User: The target is bis(5'-nucleosyl)-tetraphosphatase [asymmetrical] from Cuniculiplasma.

Target sequence: MVHESSSGIVIFRRMNEIQFLFLMKKDGNLDFPKGHIEKGENKTDAALRETLEETGIECKIIPGFEEKTDYYFYYDKNNIHKDLTLFLGEVEKNVKVKTSDEHEAYVWLNYDESLKFLKFDNQKNIITKAYNFIKEKLYVENN

Starting minibinder: MDKEDREEIKRILKMMEHLQSRLAQDPSDDEARDIARVIGALLERLMELFRRRYRRRRRRRRR

Predicted starting complex, target first:
């Protein structure tokens, strides 16, 4: 069993509606900015580093949102267990996204579009939890 | 990936970047809906092109 631990950030911006940032992988699937946790990093350090590397974005992690998911798959004759932790970050609507060589495309999607275009149920669950968390916090901040 | 597909990907990426920038500039509700619909259609096509390229690269890497 090979274990991989990763972290990343659900990036959102506030426009006429909430929009989430996704990166397109080489296989055509959308994903969050994320990557492996390296030696000497905690989960938040890794999430911030990977977000900067993959998108050019520097953002602050919003306290109170930390979602974990695991999954198993078989690759190259190995059983692989992935552990992913996602934090939440807000950026300005005019932020510039600069993708790395690994991702040739990015897209901002609202909640309904995110559910439509994300392939995996665990991704959809994370977006639903992020959306609900933001809506709750948005009411507090707007009041 | 053939030449036509590469050029189509480039066109889609440029159009999506432009439309996403326009969406950030607070368009009317009708314009925002139209922009979002076009972005969605472009994304569907882009995902198809990426999947086609990905499958071809995997086949070439196998014997």
């Amino acid at each position: 069993m090979v274990h991989e631990s990763s972290s990343g950030i659900v990036i959102f911006r506030r426009m006429n509606e909430i929009q989430f940032l996704f990166l397109m992988k080489k296989d055509g699937n959308l994903d969050f900015p994320k990557g492996h946790i390296e030696k000497g990093e905690n989960k938040t350090d890794a999430a911030l580093r990977e977000t900067l590397e993959e998108t050019g974005i520097e953002c602050k992690i919003i306290p109170g949102f930390e979602e974990k998911t695991d999954y198993y798959f078989y690759y190259d004759k190995n059983n692989i267990h992935k552990d992913l932790t996602l934090f939440l970050g807000e950026v300005e609507k005019n932020v510039k996204v600069k993708t790395s060589d690994e991702h040739e495309a990015y897209v901002w999607l609202n909640y309904d579009e995110s559910l439509k275009f994300l392939k995996f149920d665990n991704q959809k669950n994370i977006i639903t939890k992020a959306y609900n968390f933001i809506k709750e916090k948005l009411y507090v901040e707007n009041n | 990936m053939d030449k036509e597909d590469r050029e189509e990907i480039k066109r889609i990426l440029k159009m999506m970047e432009h439309l996403q920038s326009r969406l950030a500039q607070d368009p009317s509700d009708d314009e925002a809906r139209d922009i979002a619909r076009v972005i969605g259609a472009l994304l569907e096509r882009l995902m198809e092109l990426f999947r086609r390229r990905y499958r071809r690269r995997r086949r070439r890497r196998r014997r």

Expert: Every structure and effect here is predicted, and none is measured.

User: The first step pairs E17K with R51G in the binder. E17, on helix 1, grazes target Y106, and R51, on helix 2, hydrogen-bonds to target N29. Should I expect the pair to boost binding?

Expert: No, expect a steep decline. The variant cannot be placed on the target with confidence, so its contacts are unknown. Either the charge reversal or the glycine, which tends to weaken helices, could be responsible.

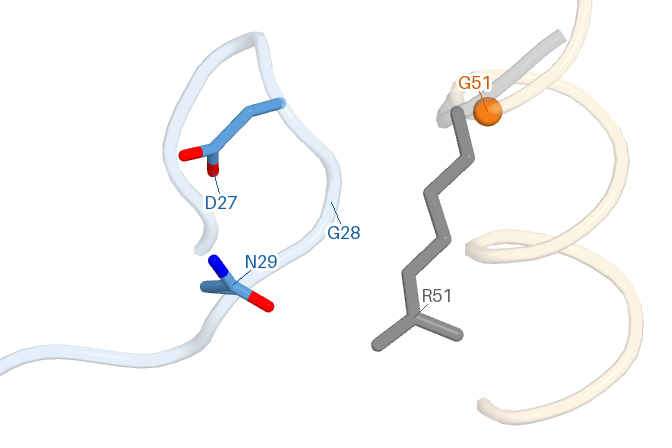
R51G is overlaid on the earlier pose near target D27, G28 and N29, with the old side chain gray, the new residue orange and target residues blue. Dashes in these pictures mark polar contacts in a single prediction; the text counts only contacts that most of the models share.

User: Take E17I alone, replacing that light touch on target Y106. Could you say whether it is favourable for binding?

Expert: It is predicted to be highly unfavourable. I17 finds no lasting contact and the binder shifts, losing its contacts from L13, E44 and M47 to target A105, K116 and M24, respectively. The glutamate seems to matter more than its faint contact explains.

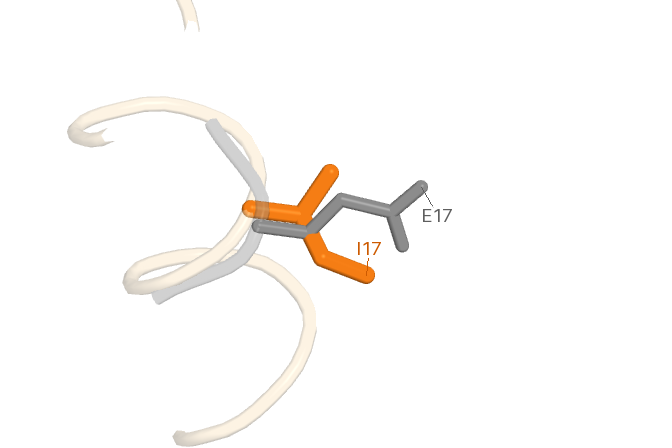
E17I is shown with the old binder overlaid on the new pose and no target residue close enough to draw.

User: Binder Q20, on helix 1, rests against target V107 and hydrogen-bonds to the backbone of target W108. Would you expect Q20M to help engagement?

Expert: No, it is expected to hinder engagement severely. The binder sits differently, and M20 has no stable partner. Methionine cannot reproduce the amide's hydrogen bond, which probably aligns the helix with this target strand.

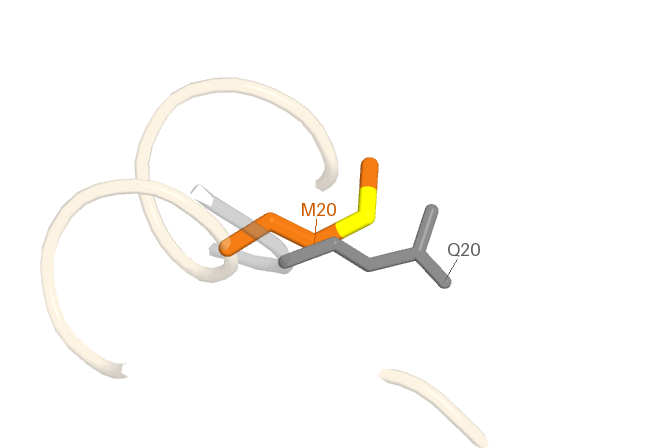
Q20M appears with the old binder superposed on the new pose and no target residue in range.

User: Binder L46, on helix 2, lies against target M24. Does L46E improve complementarity?

Expert: No, predicted binding is far worse. No reliable pose emerges. A likely reason is the cost of pressing a charged carboxylate against a nonpolar methionine.

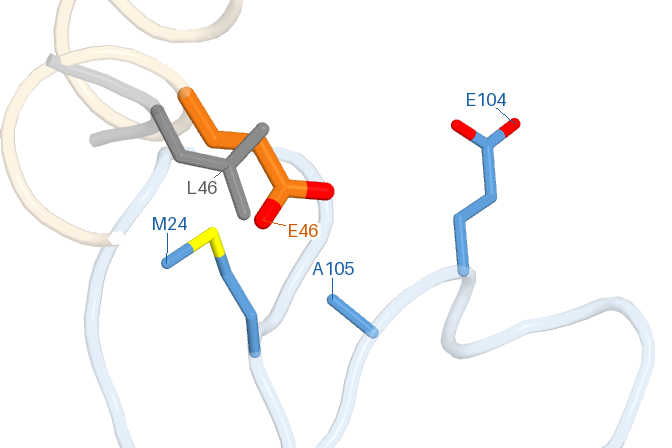
L46E is overlaid on the earlier pose beside target M24, E104 and A105.

User: Back at binder Q20, with its contacts to target V107 and W108, should I expect a boost from Q20R?

Expert: No, expect a large drop. The binder's placement becomes uncertain. Arginine can donate hydrogen bonds, but it is longer and charged. Together with Q20M, this suggests that the site needs glutamine's particular reach and neutral amide.

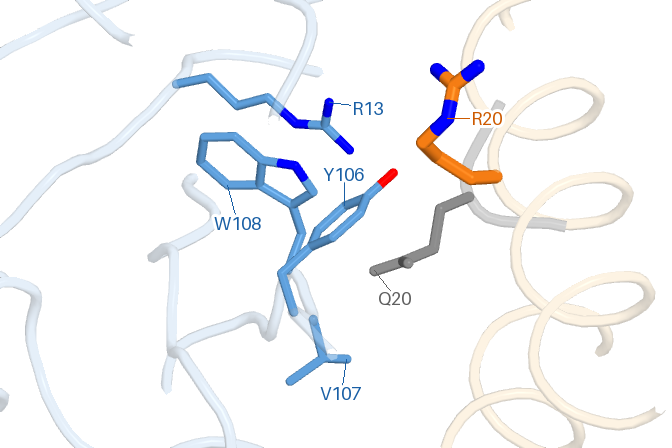
Q20R is overlaid on the earlier pose among target R13, Y106, V107 and W108.

User: Binder D26, in the loop between the helices, forms a salt bridge with target K93. Binder F50, on helix 2, covers target M24, G28 and E104. Is D26P with F50W a favourable change?

Expert: No, the prediction is strongly unfavourable. P26 has no persistent contact, and W50 retains only target G28. The pose shifts, separating binder L43, M47 and R51 from target V107, M24 and N29, respectively. Proline may constrain the loop, or tryptophan may be too bulky; this step cannot distinguish them.

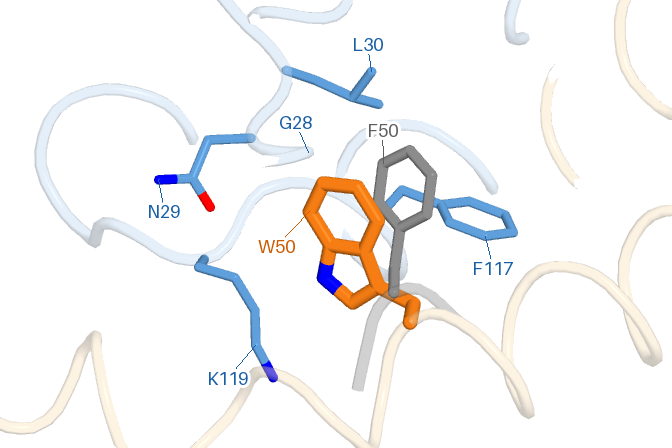
F50W is shown in the new pose with target G28, N29, L30, F117 and K119.

User: Binder Y54, on helix 2, leans on target loop residues K26 and D27. Would you expect Y54R to help the binder engage?

Expert: No, it is predicted to hinder engagement. R54 keeps only target D27, while binder M47 leaves target M24 and binder R51 loses its bond to target N29. The aromatic ring probably fits this loop better than a positive charge near its lysine.

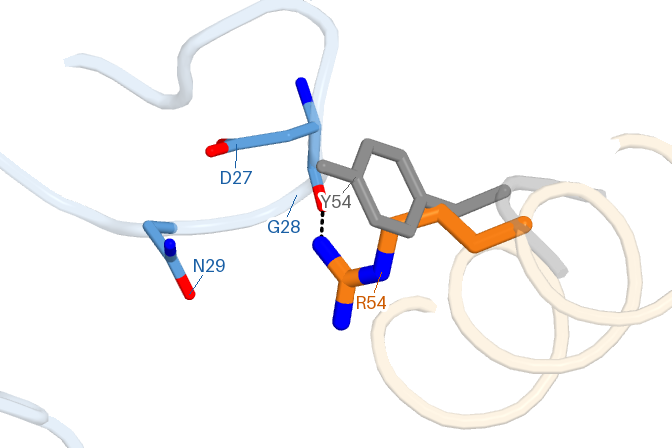
Y54R is shown in the new pose beside target D27, G28 and N29.

User: Does D26F, replacing the binder aspartate that pairs with target K93, improve the fit?

Expert: No, modelled binding worsens greatly. F26 only brushes target M15. The salt bridge is gone, but that need not be the cause: a large, poorly buried ring may itself be hard for the binder's loop to accommodate.

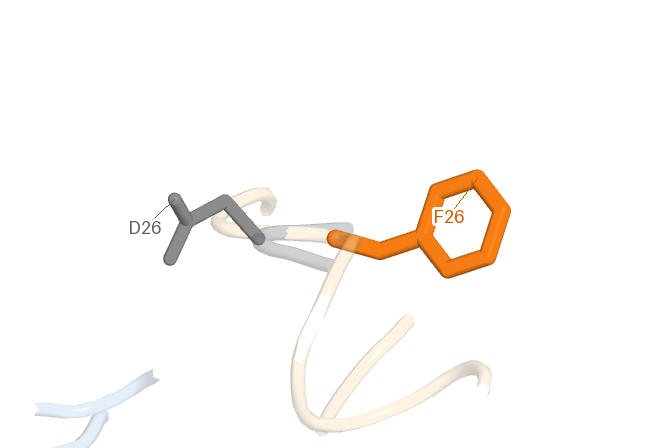
D26F is shown with the old binder overlaid on the new pose and no target residue near enough to draw.

User: Binder E44, on helix 2, forms a salt bridge with target K116 and touches target F117. Binder F50 meets target M24, G28 and E104. Should I expect E44D with F50Y to boost binding?

Expert: No, expect a decline. D44 keeps target F117 but loses the bridge, while Y50 retains its packing and adds a hydrogen bond to target E104. Binder M47 gains target L30, but binder L13 and R51 lose target A105 and N29. The gains apparently fail to offset the losses, though neither substitution can be singled out.

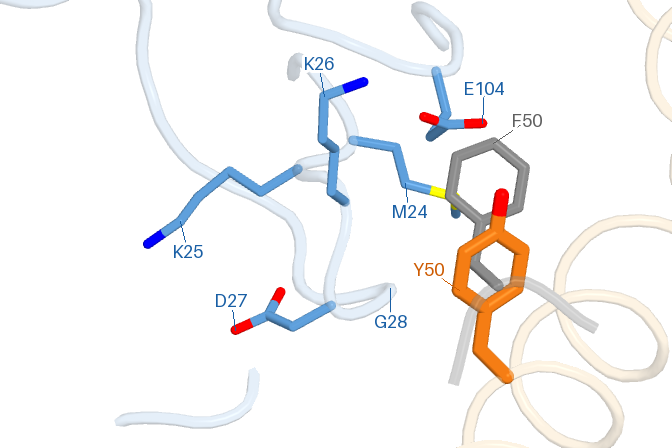
F50Y is shown against target M24 through G28 and E104.

User: Binder A24, on helix 1, skims target R13, M15 and K93. Is A24E favourable alongside F50M, which replaces the ring over target M24, G28 and E104?

Expert: The pair is predicted to be neutral. E24 forms a salt bridge with target R13, and M50 keeps target G28 and E104, but binder M47 and M50 both lack contact with target M24. A gain and a loss may be cancelling.

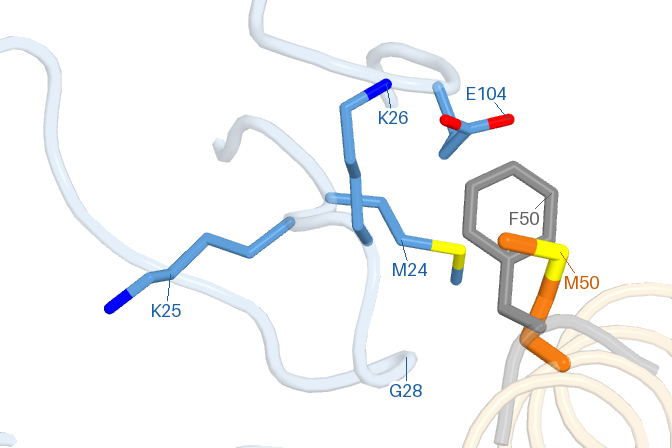
F50M is shown with target M24, K25, K26, G28 and E104.

User: Binder M47, on helix 2, spans target M24 and F117. Would you expect M47I to aid engagement?

Expert: No, weaker engagement is expected. I47 reaches only target F117. The shorter, branched isoleucine presumably cannot stretch between the two surfaces as methionine does.

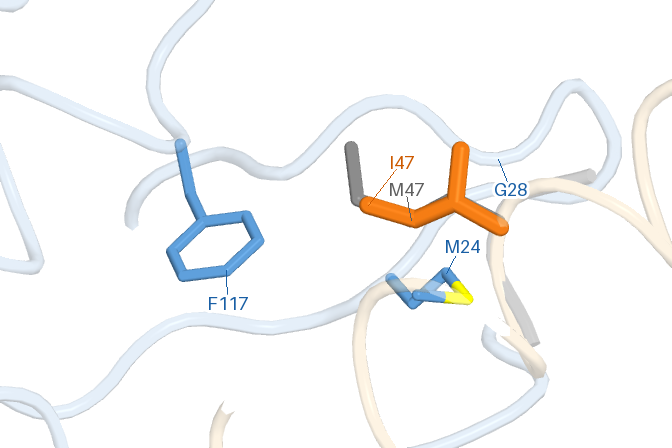
M47I is shown near target M24, G28 and F117.

User: Binder L13, on helix 1, sits against target A105. Does L13V improve complementarity?

Expert: Yes, predicted binding improves, and this variant replaces the starting design as the current lead. V13 only grazes target E104 and A105, but binder E17 now settles against target Y106. The smaller side chain may let helix 1 lie more comfortably along the strand.

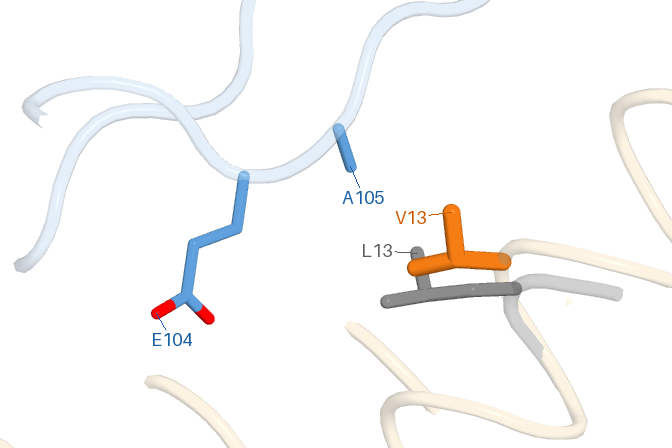
L13V is shown beside target E104 and A105.

User: In the current lead, E44 still pairs with target K116 and touches target F117. Should I expect E44A to boost binding?

Expert: No, expect essentially no change, so E44 stays. A44 has only faint contact with target F117. The salt bridge seems to contribute little, as is common for ion pairs exposed to water.

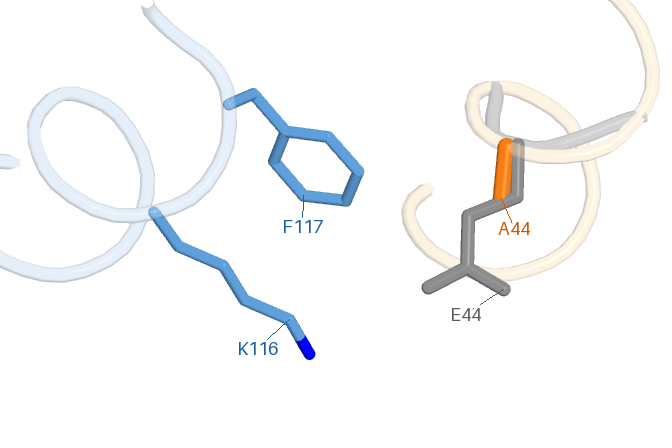
E44A is shown with target K116 and F117.

User: Binder L23, on helix 1, contacts target M15, while the binder's terminal R63 has no regular partner. Could you say whether L23F with R63K is favourable?

Expert: It is neither favourable nor harmful in the prediction, and is not kept. F23 touches target M15 and Q19, and K63 stays free. Target N16 gains hydrogen bonds with the binder's P27 backbone and D29, plus packing from binder A32. These added contacts do not explain the flat result.

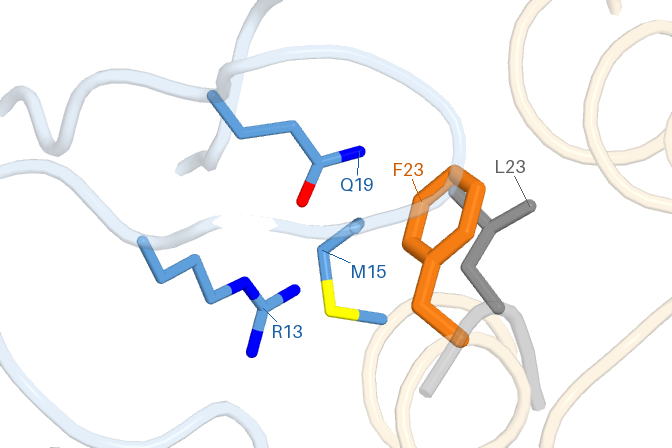
L23F is shown near target R13, M15 and Q19.

User: Would you expect L46W with R63Y to help? Binder L46 rests on target M24, and binder R63 is unengaged.

Expert: No, the pair is expected to hinder engagement greatly. W46 spreads over target M24, G28, N29 and L30, while Y63 finds no partner. Binder V13 gains target A105, and binder M16 and L43 gain target M24. However, binder E17, F50 and R51 lose target Y106, M24 and N29, respectively. Crowding by tryptophan is plausible, although this step does not isolate it.

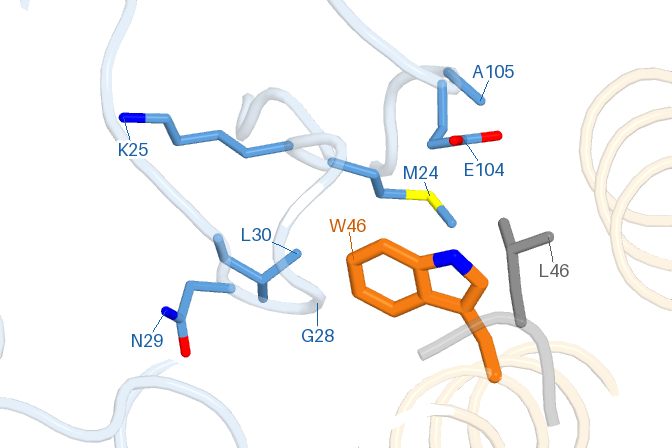
L46W is shown among target residues including M24, G28, N29 and L30.

User: Binder G40, on helix 2, hardly reaches target F117, and binder F50 now covers target M24, K26, G28 and E104. Does G40L with F50V improve complementarity?

Expert: Yes, computed binding improves, and both substitutions join L13V in the current lead. L40 rests against target E113, and V50 retains target M24, G28 and E104. Binder V13 gains target A105, while binder L43 loses target L109. Leucine may fill a gap and steady the helix, and valine may ease crowding, but their contributions cannot be separated.

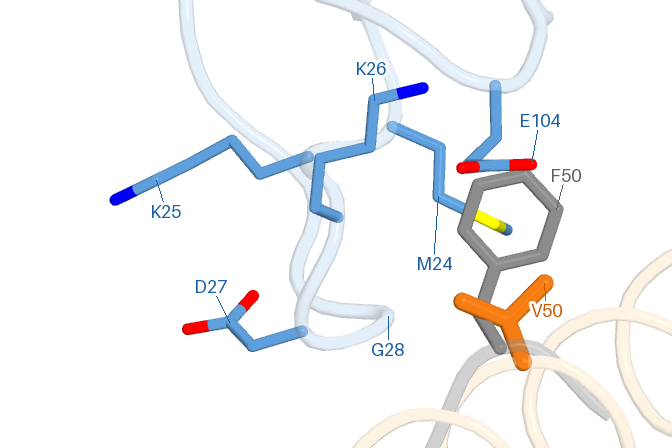
F50V is shown beside target M24 through G28 and E104.

User: With binder L40 against target E113, should I expect a boost from L40M?

Expert: No, expect about the same binding, and L40 remains. M40 reaches target L109 and F117 as well as E113. The cost of ordering a more flexible side chain may offset its wider contact.

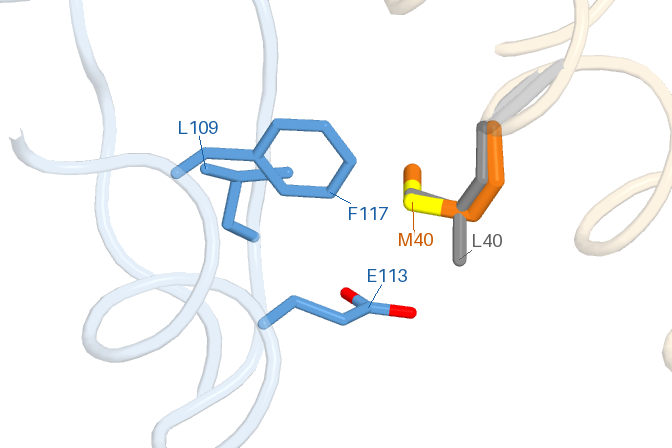
L40M is shown with target L109, E113 and F117.

User: Binder E17 lies against target Y106, and binder D26 pairs with target K93. Is E17V with D26S favourable?

Expert: No, it is predicted to be very unfavourable. Neither new residue holds a contact, and the binder adopts another pose. This resembles E17I, hinting that a branched, nonpolar residue suits position 17 poorly, but D26S may also contribute.

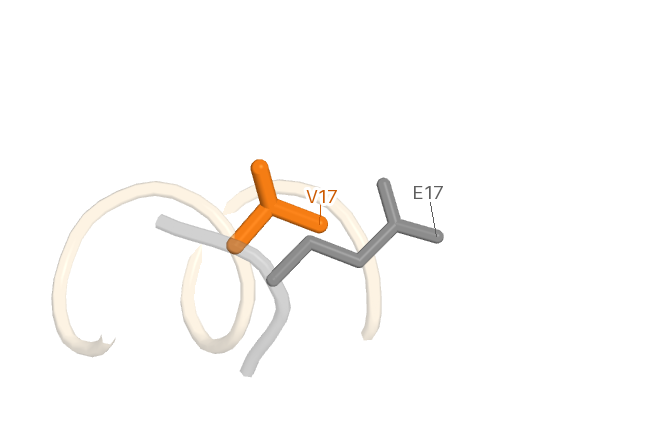
E17V appears with the old binder overlaid on the new pose and no target residue within drawing range.

User: Would you expect D26G alone, replacing the binder's partner for target K93, to help engagement?

Expert: No, predicted engagement seems unaffected, and D26 is retained. G26 makes no lasting contact, and binder V13 slips off target A105. The salt bridge therefore looks dispensable, so the harm from D26F more likely comes from the phenylalanine itself.

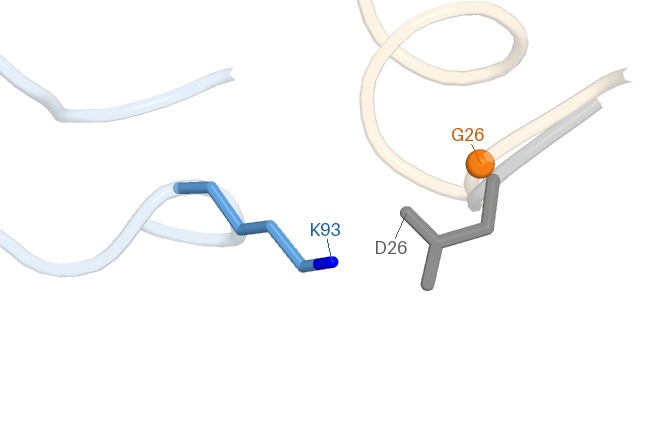
D26G is shown near target K93.

User: Which design comes out best overall?

Expert: The one carrying L13V, G40L and F50V. It is predicted to bind far better than the starting design, and its interface is modelled with confidence.

Final sequence: MDKEDREEIKRIVKMMEHLQSRLAQDPSDDEARDIARVILALLERLMELVRRRYRRRRRRRRR

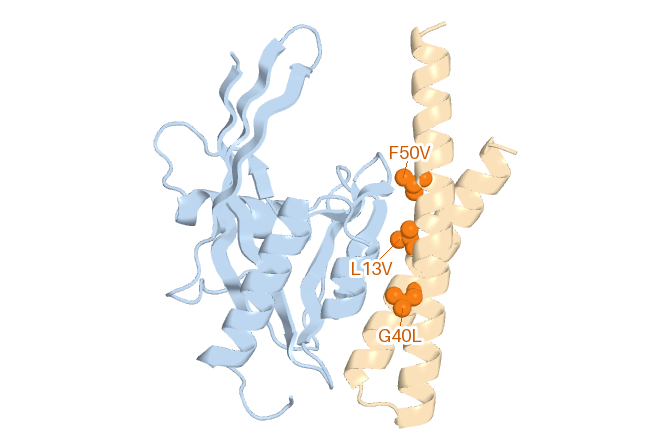
The final complex has the target in pale blue and the binder in pale orange, with side chains that differ from the start as orange spheres.

User: What does this target want from a binder?

Expert: On binder helix 1, the predictions favour glutamine at 20, which in the final design hydrogen-bonds to the backbone of target Y106 and W108. They also favour glutamate at 17 against target Y106 and a compact valine at 13 by target A105. Binder M16 rests on target V107, though it is never varied.

On helix 2, they favour moderately sized nonpolar side chains: leucine at 46 on target M24, and a flexible methionine at 47 between target M24 and F117. Leucine or methionine at 40, by target E113, does well together with valine at 50, and tyrosine at 54 suits target K26 and D27. Also never varied are binder L43, on target V107 and F117, and binder R53, paired with target E104.

The predictions argue against replacing binder E17 or Q20, or placing a charge at 46, isoleucine at 47, arginine at 54 or phenylalanine at 26. Tryptophan at 46 or 50 looks risky too, although each appears only with another substitution. Salt bridges to target K93 and K116 seem optional. Overall, the predictions favour side chains sized to let both helices sit against the target together.